# A nanobody against a HicA family toxin

This site asked a binder to satisfy several kinds of chemistry at once: glutamates on a strand, an arginine on a helix, and a loop offering both hydrophobic side chains and exposed backbone. The target was a HicA family toxin from a type II toxin-antitoxin system of Hyphomicrobiales, and the binder was a 119-residue nanobody.

Target sequence: MAGKVPLLEQMRRNPRADWTIDDIARLCTEHQIELETPSRGSHYKAISPHIAGHLTIPAARPIKTPYIRSLVMMIDVHLELRRQASLGD

Starting nanobody: EVQLVESGGGLVQPGGSLRLSCAASGFTISDYNMSWVRQAPGKGLEWVATITYTGKATDYVDSVKGRFTISRDNAKKSLYLQMNSLRAEDTAVYYCARLSFGFGSFDYRGQGTLVTVSS

Computed backbone of the complex, before any changes:
Amino acid sequence: MAGKVPLLEQMRRNPRADWTIDDIARLCTEHQIELETPSRGSHYKAISPHIAGHLTIPAARPIKTPYIRSLVMMIDVHLELRRQASLGD
Amino acid sequence: EVQLVESGGGLVQPGGSLRLSCAASGFTISDYNMSWVRQAPGKGLEWVATITYTGKATDYVDSVKGRFTISRDNAKKSLYLQMNSLRAEDTAVYYCARLSFGFGSFDYRGQGTLVTVSS
């Protein structure tokens, strides 16, 4: 969409903003990342179909900056692996 | 020993449907993201679809989106690919593949099942 900064880029540019679990959920849905809700507490799991394992995100507000940076990095890897898979490895 | 065995391939007319199955043994399938990949005659491997180890998220190559559905049944140790609206370019040997605990690679795949889409 012209004129809009993608949510991934917003988080990359300002990981210190007051990001919420709802923001993380929107980002995950946008990129086909599963976000598994914890049965207890605030520790969510982000799960990419292209990356083995998961990223744990403690989402007690405020969500600490290193977790936003880790999520951005995970999605960057996820997108690159998807691109490589689509080109036929 | 890890084994993946694909089935359900065959000859089908354009616009038709097929459902592929993959039986897994020798490992805990619920620990692994699983994929379908395919190889058309004379071409390299092409990734088709992937599903998370929980079964809750999927992704597809753009050329099959809206036509193919990947699913899994961890209790039955099985992976599936529902293929609808088949086209001639879908002709290939289809493989079930396990995603390795590295980046972007598959450590095991089965023998494959042939899908031929022809009028």
């Amino acid at each position: 969409m012209a004129g809009k900064v993608p949510l991934l880029e917003q988080m990359r540019r300002n990981p210190r903003a007051d990001w919420t679990i709802d923001d993380i959920a929107r980002l995950c849905t946008e990129h086909q990342i599963e976000l598994e809700t914890p049965s207890r507490g605030s520790h969510y799991k982000a799960i990419s179909p292209h990356i083995a394992g998961h990223l744990t995100i403690p989402a007690a507000r405020p969500i600490k900056t290193p977790y936003i940076r880790s999520l951005v990095m995970m999605i960057d890897v996820h997108l690159e692996l998807r691109r490589q898979a689509s080109l036929g490895d | 020993e890890v084994q993946l065995v694909e089935s359900g391939g065959g000859l089908v007319q354009p616009g038709g449907s097929l459902r592929l199955s993959c039986a897994a043994s020798g490992f805990t399938i619920s620990d692994y993201n699983m994929s379908w990949v395919r190889q058309a005659p004379g071409k390299g491997l092409e990734w088709v679809a992937t599903i998370t180890y929980t079964g809750k998220a999927t992704d597809y190559v753009d050329s099959v989106k809206g036509r193919f559905t990947i699913s899994r049944d961890n209790a039955k140790k099985s992976l599936y690919l529902q293929m609808n609206s088949l086209r001639a370019e879908d002709t290939a040997v289809y493989y079930c593949a396990r995603l390795s605990f590295g980046f972007g690679s598959f450590d095991y795949r089965g023998q494959g099942t042939l899908v031929t889409v022809s009028s």

All structures and changes in binding described here came from computation, and none was measured at the bench. Residues are numbered sequentially along each chain, without an antibody numbering scheme.

## Around the target's Pro49 and His50

The first variant combined Thr52Tyr and Asp59Gln in the binder's CDR2. Thr52 had hydrogen-bonded to the target's Glu34 and rested against its Ile47 and Pro49, while Asp59 had made a hydrogen bond to target His50 and a salt bridge to target Arg82. When modeled, the pair appeared to impair binding severely. No reliable placement of the nanobody emerged. Crowding by the tyrosine or loss of the charge could each have been responsible.

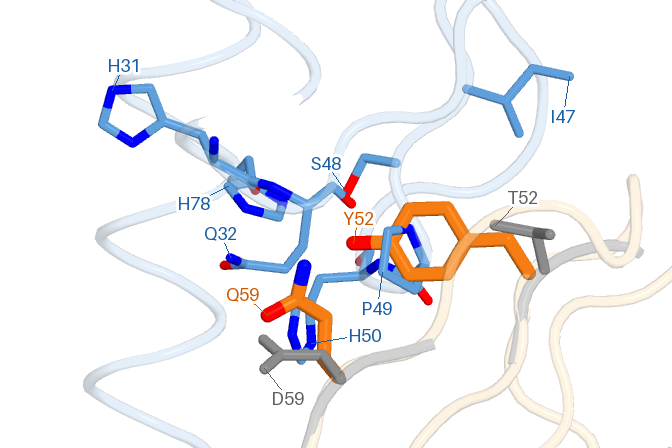
Thr52Tyr and Asp59Gln laid onto the earlier design's pose, with old side chains gray, new ones orange, and target residues, including Ile47, Pro49 and His50, blue. Dashes in these pictures mark polar contacts in a single prediction; some don't hold up in repeat predictions, and the text doesn't count them.

Leu99Trp replaced a CDR3 leucine that lay against the target's His50 and Ile51. Engineered into the starting design, it was predicted to loosen binding greatly. The complex was too uncertain to assign new contacts, but an indole was probably more than the space beside this loop could hold.

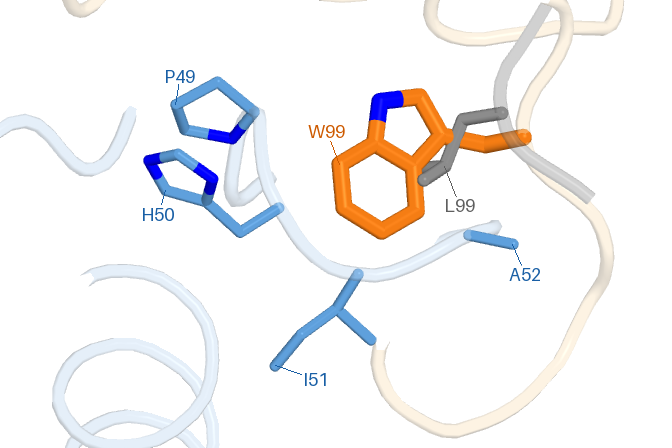
Leu99Trp beside the target's Pro49, His50, Ile51 and Ala52.

Asn33Trp came together with Ser100Ile. In CDR1, Asn33 had touched target Pro49 and hydrogen-bonded to the target backbone at Ser48, Pro49 and Ile51, whereas Ser100 in CDR3 only grazed target Ala52. Frankly, this variant looked like a long step backward in the prediction. It had no convincing binding mode. I suspected the loss of the asparagine's hydrogen bonds, though the two changes could not be separated.

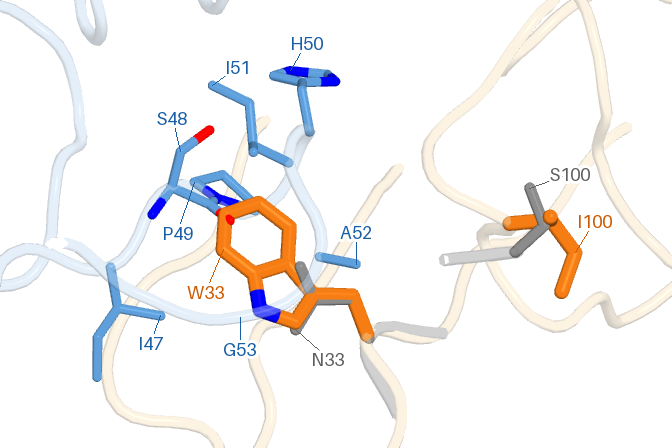
Asn33Trp and Ser100Ile laid onto the earlier pose, along target residues Ile47 to Gly53.

Asp59Met, made alone, removed the binder carboxylate that engaged the target's His50 and Arg82. The predicted grip on the target loosened drastically, and the nanobody could no longer be positioned with confidence. Methionine can pack but cannot form a salt bridge, which suggested that the aspartate's polar interactions mattered here.

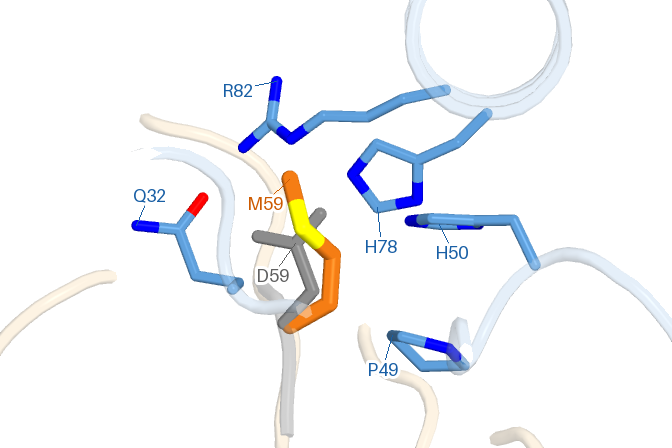
Asp59Met with the target's Pro49, His50, His78 and Arg82.

## The acidic strand and the helix

The next variant paired Lys56Arg with Ser100Gly. Lys56 in CDR2 had leaned on the target's Glu34, and Ser100 had only its glancing contact with target Ala52. The pair was worth a look, because it improved predicted binding, and both changes were carried forward. Arg56 still lay against target Glu34 but now formed salt bridges with both it and Glu36, while Gly100 made no lasting contact. A broad guanidinium spanning two carboxylates was the natural explanation, although the glycine might have contributed by altering the shape of CDR3.

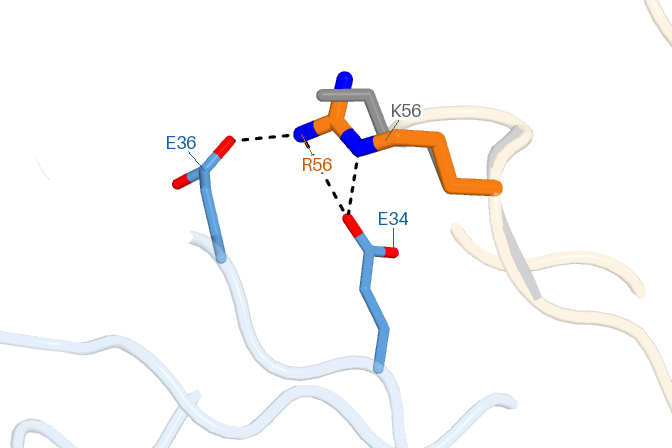
Lys56Arg beside the target's Glu34 and Glu36.

Phe103Ile changed a CDR3 residue that, in the best design so far, rested on Leu81 in the target's helix. Set against that design, the variant was computed to be about equivalent, and it was not kept. Isoleucine touched the same leucine, so this hydrophobic contact did not seem to need an aromatic ring.

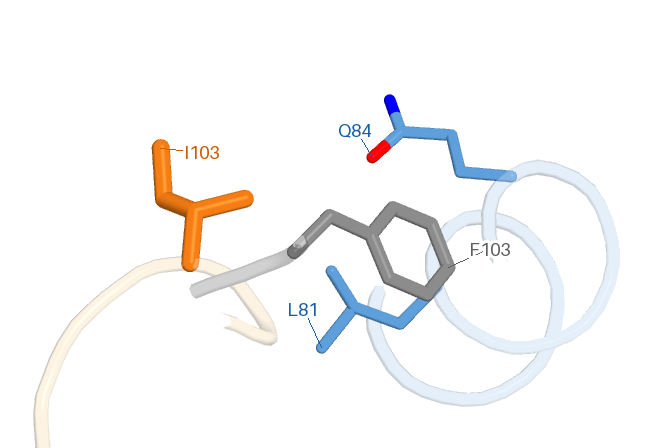
Phe103Ile near the target's Leu81 and Gln84, with the old binder laid onto the new pose.

Leu99Ile and Phe103Tyr altered binder residues that touched the target's His50 and Leu81, respectively. Modeled together, they appeared to impair binding. Tyr103 kept the contact with target Leu81, but Ile99 merely brushed the target's Pro49, His50 and Ala52. Moving the branch closer to the backbone may have spoiled the fit at position 99, though a cost from the tyrosine's hydroxyl could not be excluded.

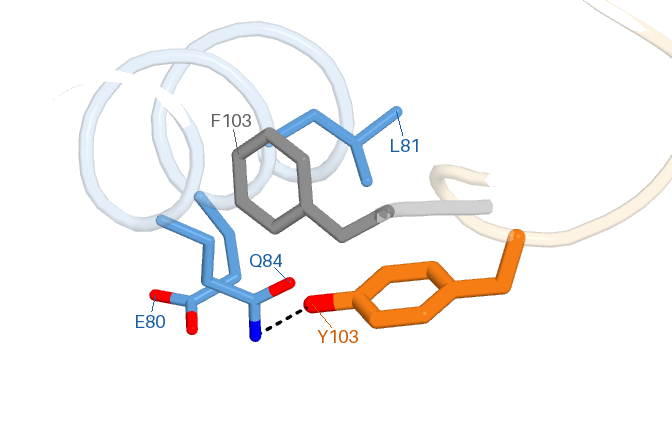
Phe103Tyr near the target's Glu80, Leu81 and Gln84, with the old binder laid onto the new pose.

## The target loop and its flanks

Asn33Trp returned, this time with Phe103Leu. The binder's asparagine had been bonded to the backbone of the target loop, and its phenylalanine had sat against target Leu81. Built into the best design so far, these changes loosened predicted binding sharply and left no trustworthy pose. Since position 103 had accepted isoleucine, the tryptophan was the likelier cause.

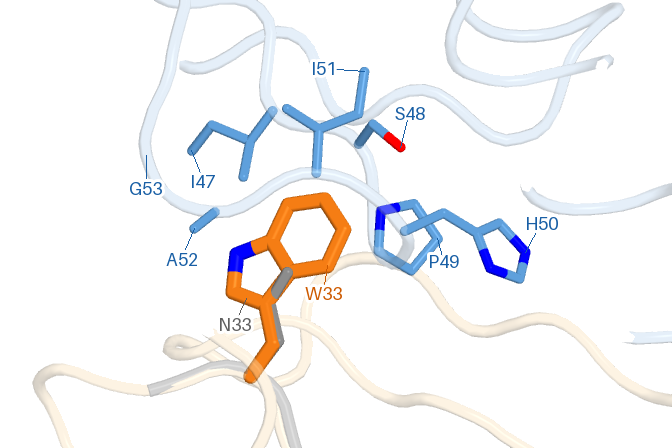
Asn33Trp laid onto the earlier pose, beside the target's Ser48, Pro49, His50 and Ile51.

Asn33Leu alone exchanged the amide that bonded to the backbone of target Ser48, Pro49 and Ile51 for a hydrocarbon of similar size. Honestly, the modeled variant looked like a major step backward. Its placement on the target was unresolved. Bulk could hardly explain this result, and the simplest reading was that neither leucine nor tryptophan could reproduce the amide's hydrogen bonds.

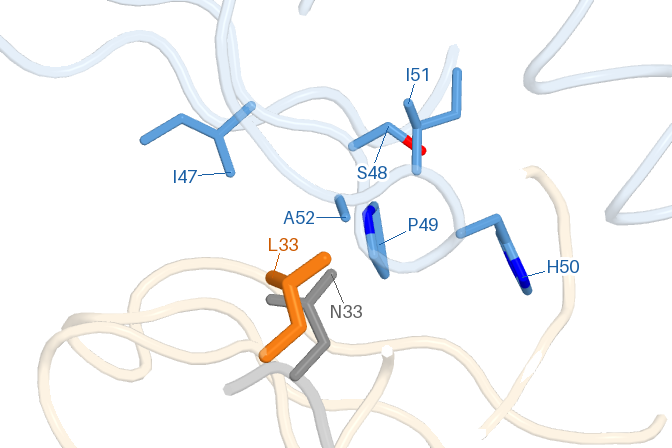
Asn33Leu along target residues Ile47 to Ala52.

Thr52Val and Asp59Gly took away the binder hydroxyl that bonded to target Glu34 and the carboxylate that met target His50 and Arg82. The variant's computed grip slackened greatly, with no dependable arrangement of the two chains. Valine nearly preserves threonine's shape, so lost polar contacts seemed a plausible cause, although glycine could also have made the binder's strand more mobile.

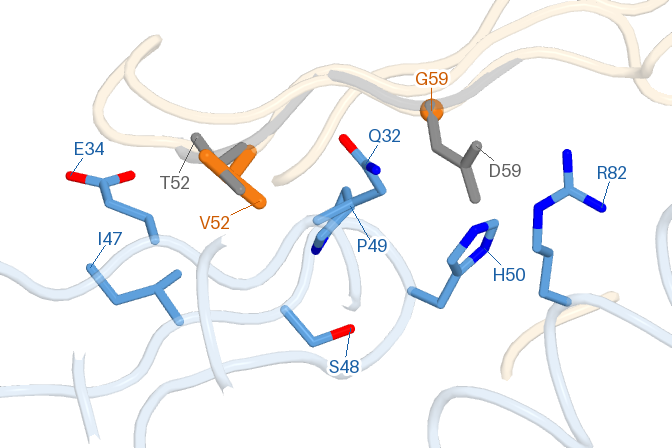
Asp59Gly and Thr52Val laid onto the earlier pose, with the target's Glu34, Pro49, His50 and Arg82.

Asp59Gln and Leu99Ala changed two binder residues that both touched the target's His50, the aspartate also pairing with its Arg82. This combination deserved a look, because it was predicted to impair binding badly. No contacts could be read with confidence. Alanine probably gave up packing on the histidine, and glutamine, like methionine and glycine before it, offered the arginine no negative charge.

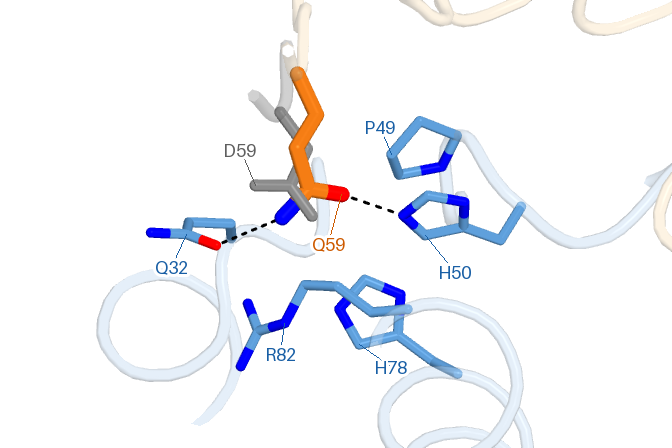
Asp59Gln among the target's Gln32, Pro49, His50, His78 and Arg82.

Thr52Lys and Phe103Asp introduced charges where the binder's threonine had met target Glu34, Ile47 and Pro49 and its phenylalanine had met target Leu81. Compared with the best design so far, predicted binding was far weaker, and the docking was uncertain. Lysine might have paired with the glutamate but was perhaps too long for the threonine's niche, while aspartate is a poor partner for a leucine.

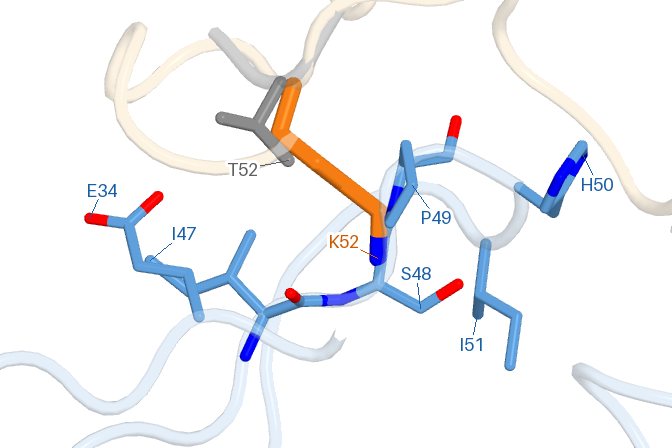
Thr52Lys laid onto the earlier pose, near the target's Glu34, Ile47 and Pro49.

## CDR2 against the target's strands

Arg56Asn and Ala57Gln changed neighboring binder residues. Both had lain against target Glu34, and the arginine had made salt bridges to it and to target Glu36. What was modeled here appeared to damage binding severely, and no well-defined complex resulted. Asparagine, short and neutral, could not have kept the salt bridges, and glutamine may have been too large for the alanine's place.

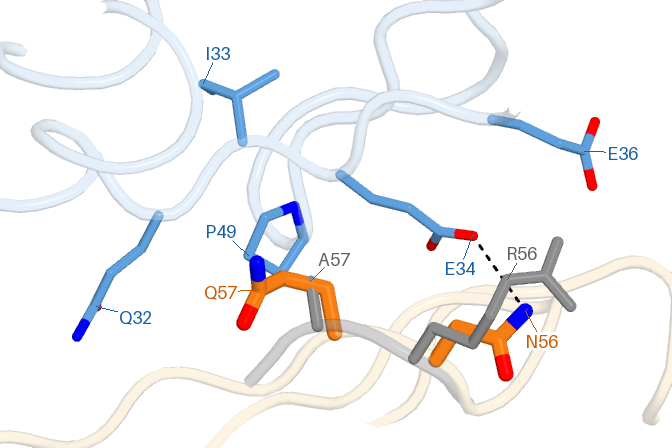
Ala57Gln and Arg56Asn with the target's Gln32, Glu34, Edge-strand residue Glu36 and Pro49.

Ala57Val, on its own, enlarged that same alanine next to target Glu34. Engineered into the best design so far, it tightened predicted binding and was carried forward. Valine kept the contact with the glutamate and also reached the target's Pro49. Its extra methyl groups probably filled a little unused space beside the proline ring.

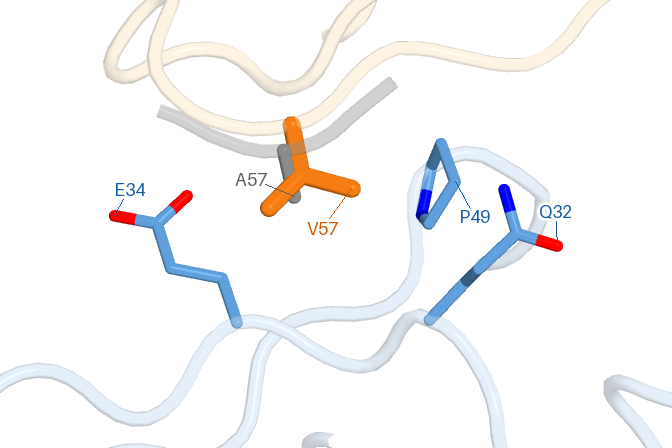
Ala57Val with the target's Gln32, Glu34 and Pro49.

Tyr53Val replaced a binder tyrosine that lay on target Ile47 and hydrogen-bonded to target His54. In all honesty, the prediction looked like a large step backward. Val53 scarcely reached the isoleucine, and the hydrogen bond was gone. New contacts appeared elsewhere, between binder Trp47 and target Arg82 and between binder Val57 and target Gln32, but they apparently could not make up for the tyrosine's reach and polar tip.

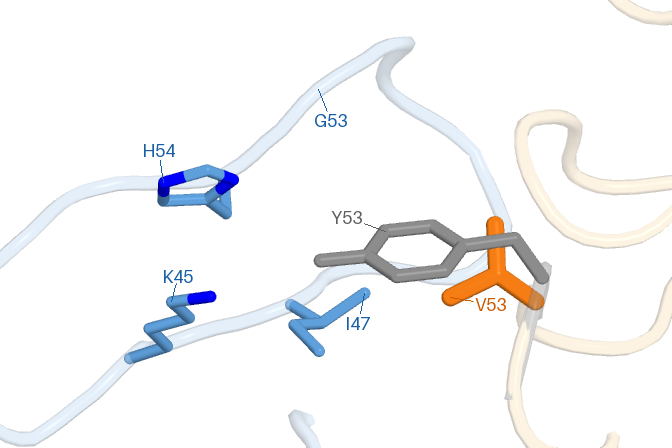
Tyr53Val with the target's Lys45, Ile47, Gly53 and His54.

Ile29Phe was combined with Thr58Ala. Ile29 in CDR1 had made no consistent contact with the target, and Thr58 in CDR2 had only skimmed target Gln32. The predicted grip of this variant tightened, and both changes were kept. Phe29 still had no regular partner on the target, while Ala58 made a hydrogen bond to target Gln32 through its backbone. The smaller side chain may have let the main chain settle closer, but an indirect effect of the phenylalanine on CDR1 was also possible.

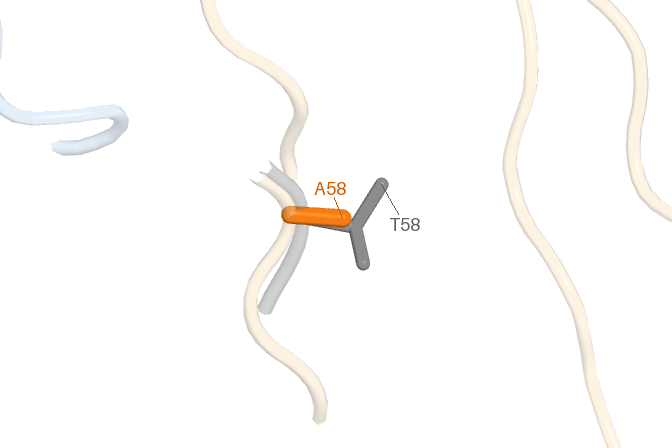
Thr58Ala in the binder, with no target residue near enough to be drawn.

## The interface as a whole

The best design overall carried Ile29Phe, Lys56Arg, Ala57Val, Thr58Ala and Ser100Gly. It was predicted to bind far better than the starting nanobody, and its interface was modeled with confidence.

Final nanobody: EVQLVESGGGLVQPGGSLRLSCAASGFTFSDYNMSWVRQAPGKGLEWVATITYTGRVADYVDSVKGRFTISRDNAKKSLYLQMNSLRAEDTAVYYCARLGFGFGSFDYRGQGTLVTVSS

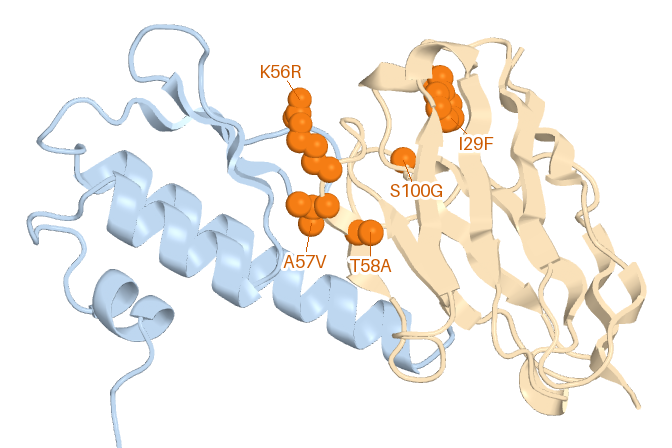
The whole final complex, with the target pale blue, the binder pale orange, and side chains that differ from the start shown as orange spheres.

The predictions favored a binder that met the target's loop with well-matched polar groups. That meant Asn33 for the backbone of target Ser48, Pro49 and Ile51, and Asp59 for target His50 and Arg82. They also favored Tyr53, long enough to cover target Ile47 and bond to target His54, and a leucine at position 99 against target His50. A single substitution at any of these four positions was very costly. The small hydroxyl-bearing Thr52 seemed to belong with them, although it was never changed alone.

Around that core, the favored designs had an arginine at binder position 56 facing the target's Glu34 and Glu36, a compact hydrophobic residue at 57, and a small one at 58, whose backbone met target Gln32. Only the valine's benefit was isolated, and its added contact with target Pro49 did not persist in the final model, so the reason remained tentative. Binder position 103 accepted either phenylalanine or isoleucine beside target Leu81.

The predictions argued against forcing large aromatic rings onto the target's loop, trading its hydrogen-bonding partners for hydrocarbon, shortening the binder's Tyr53, or removing the negative charge at binder position 59.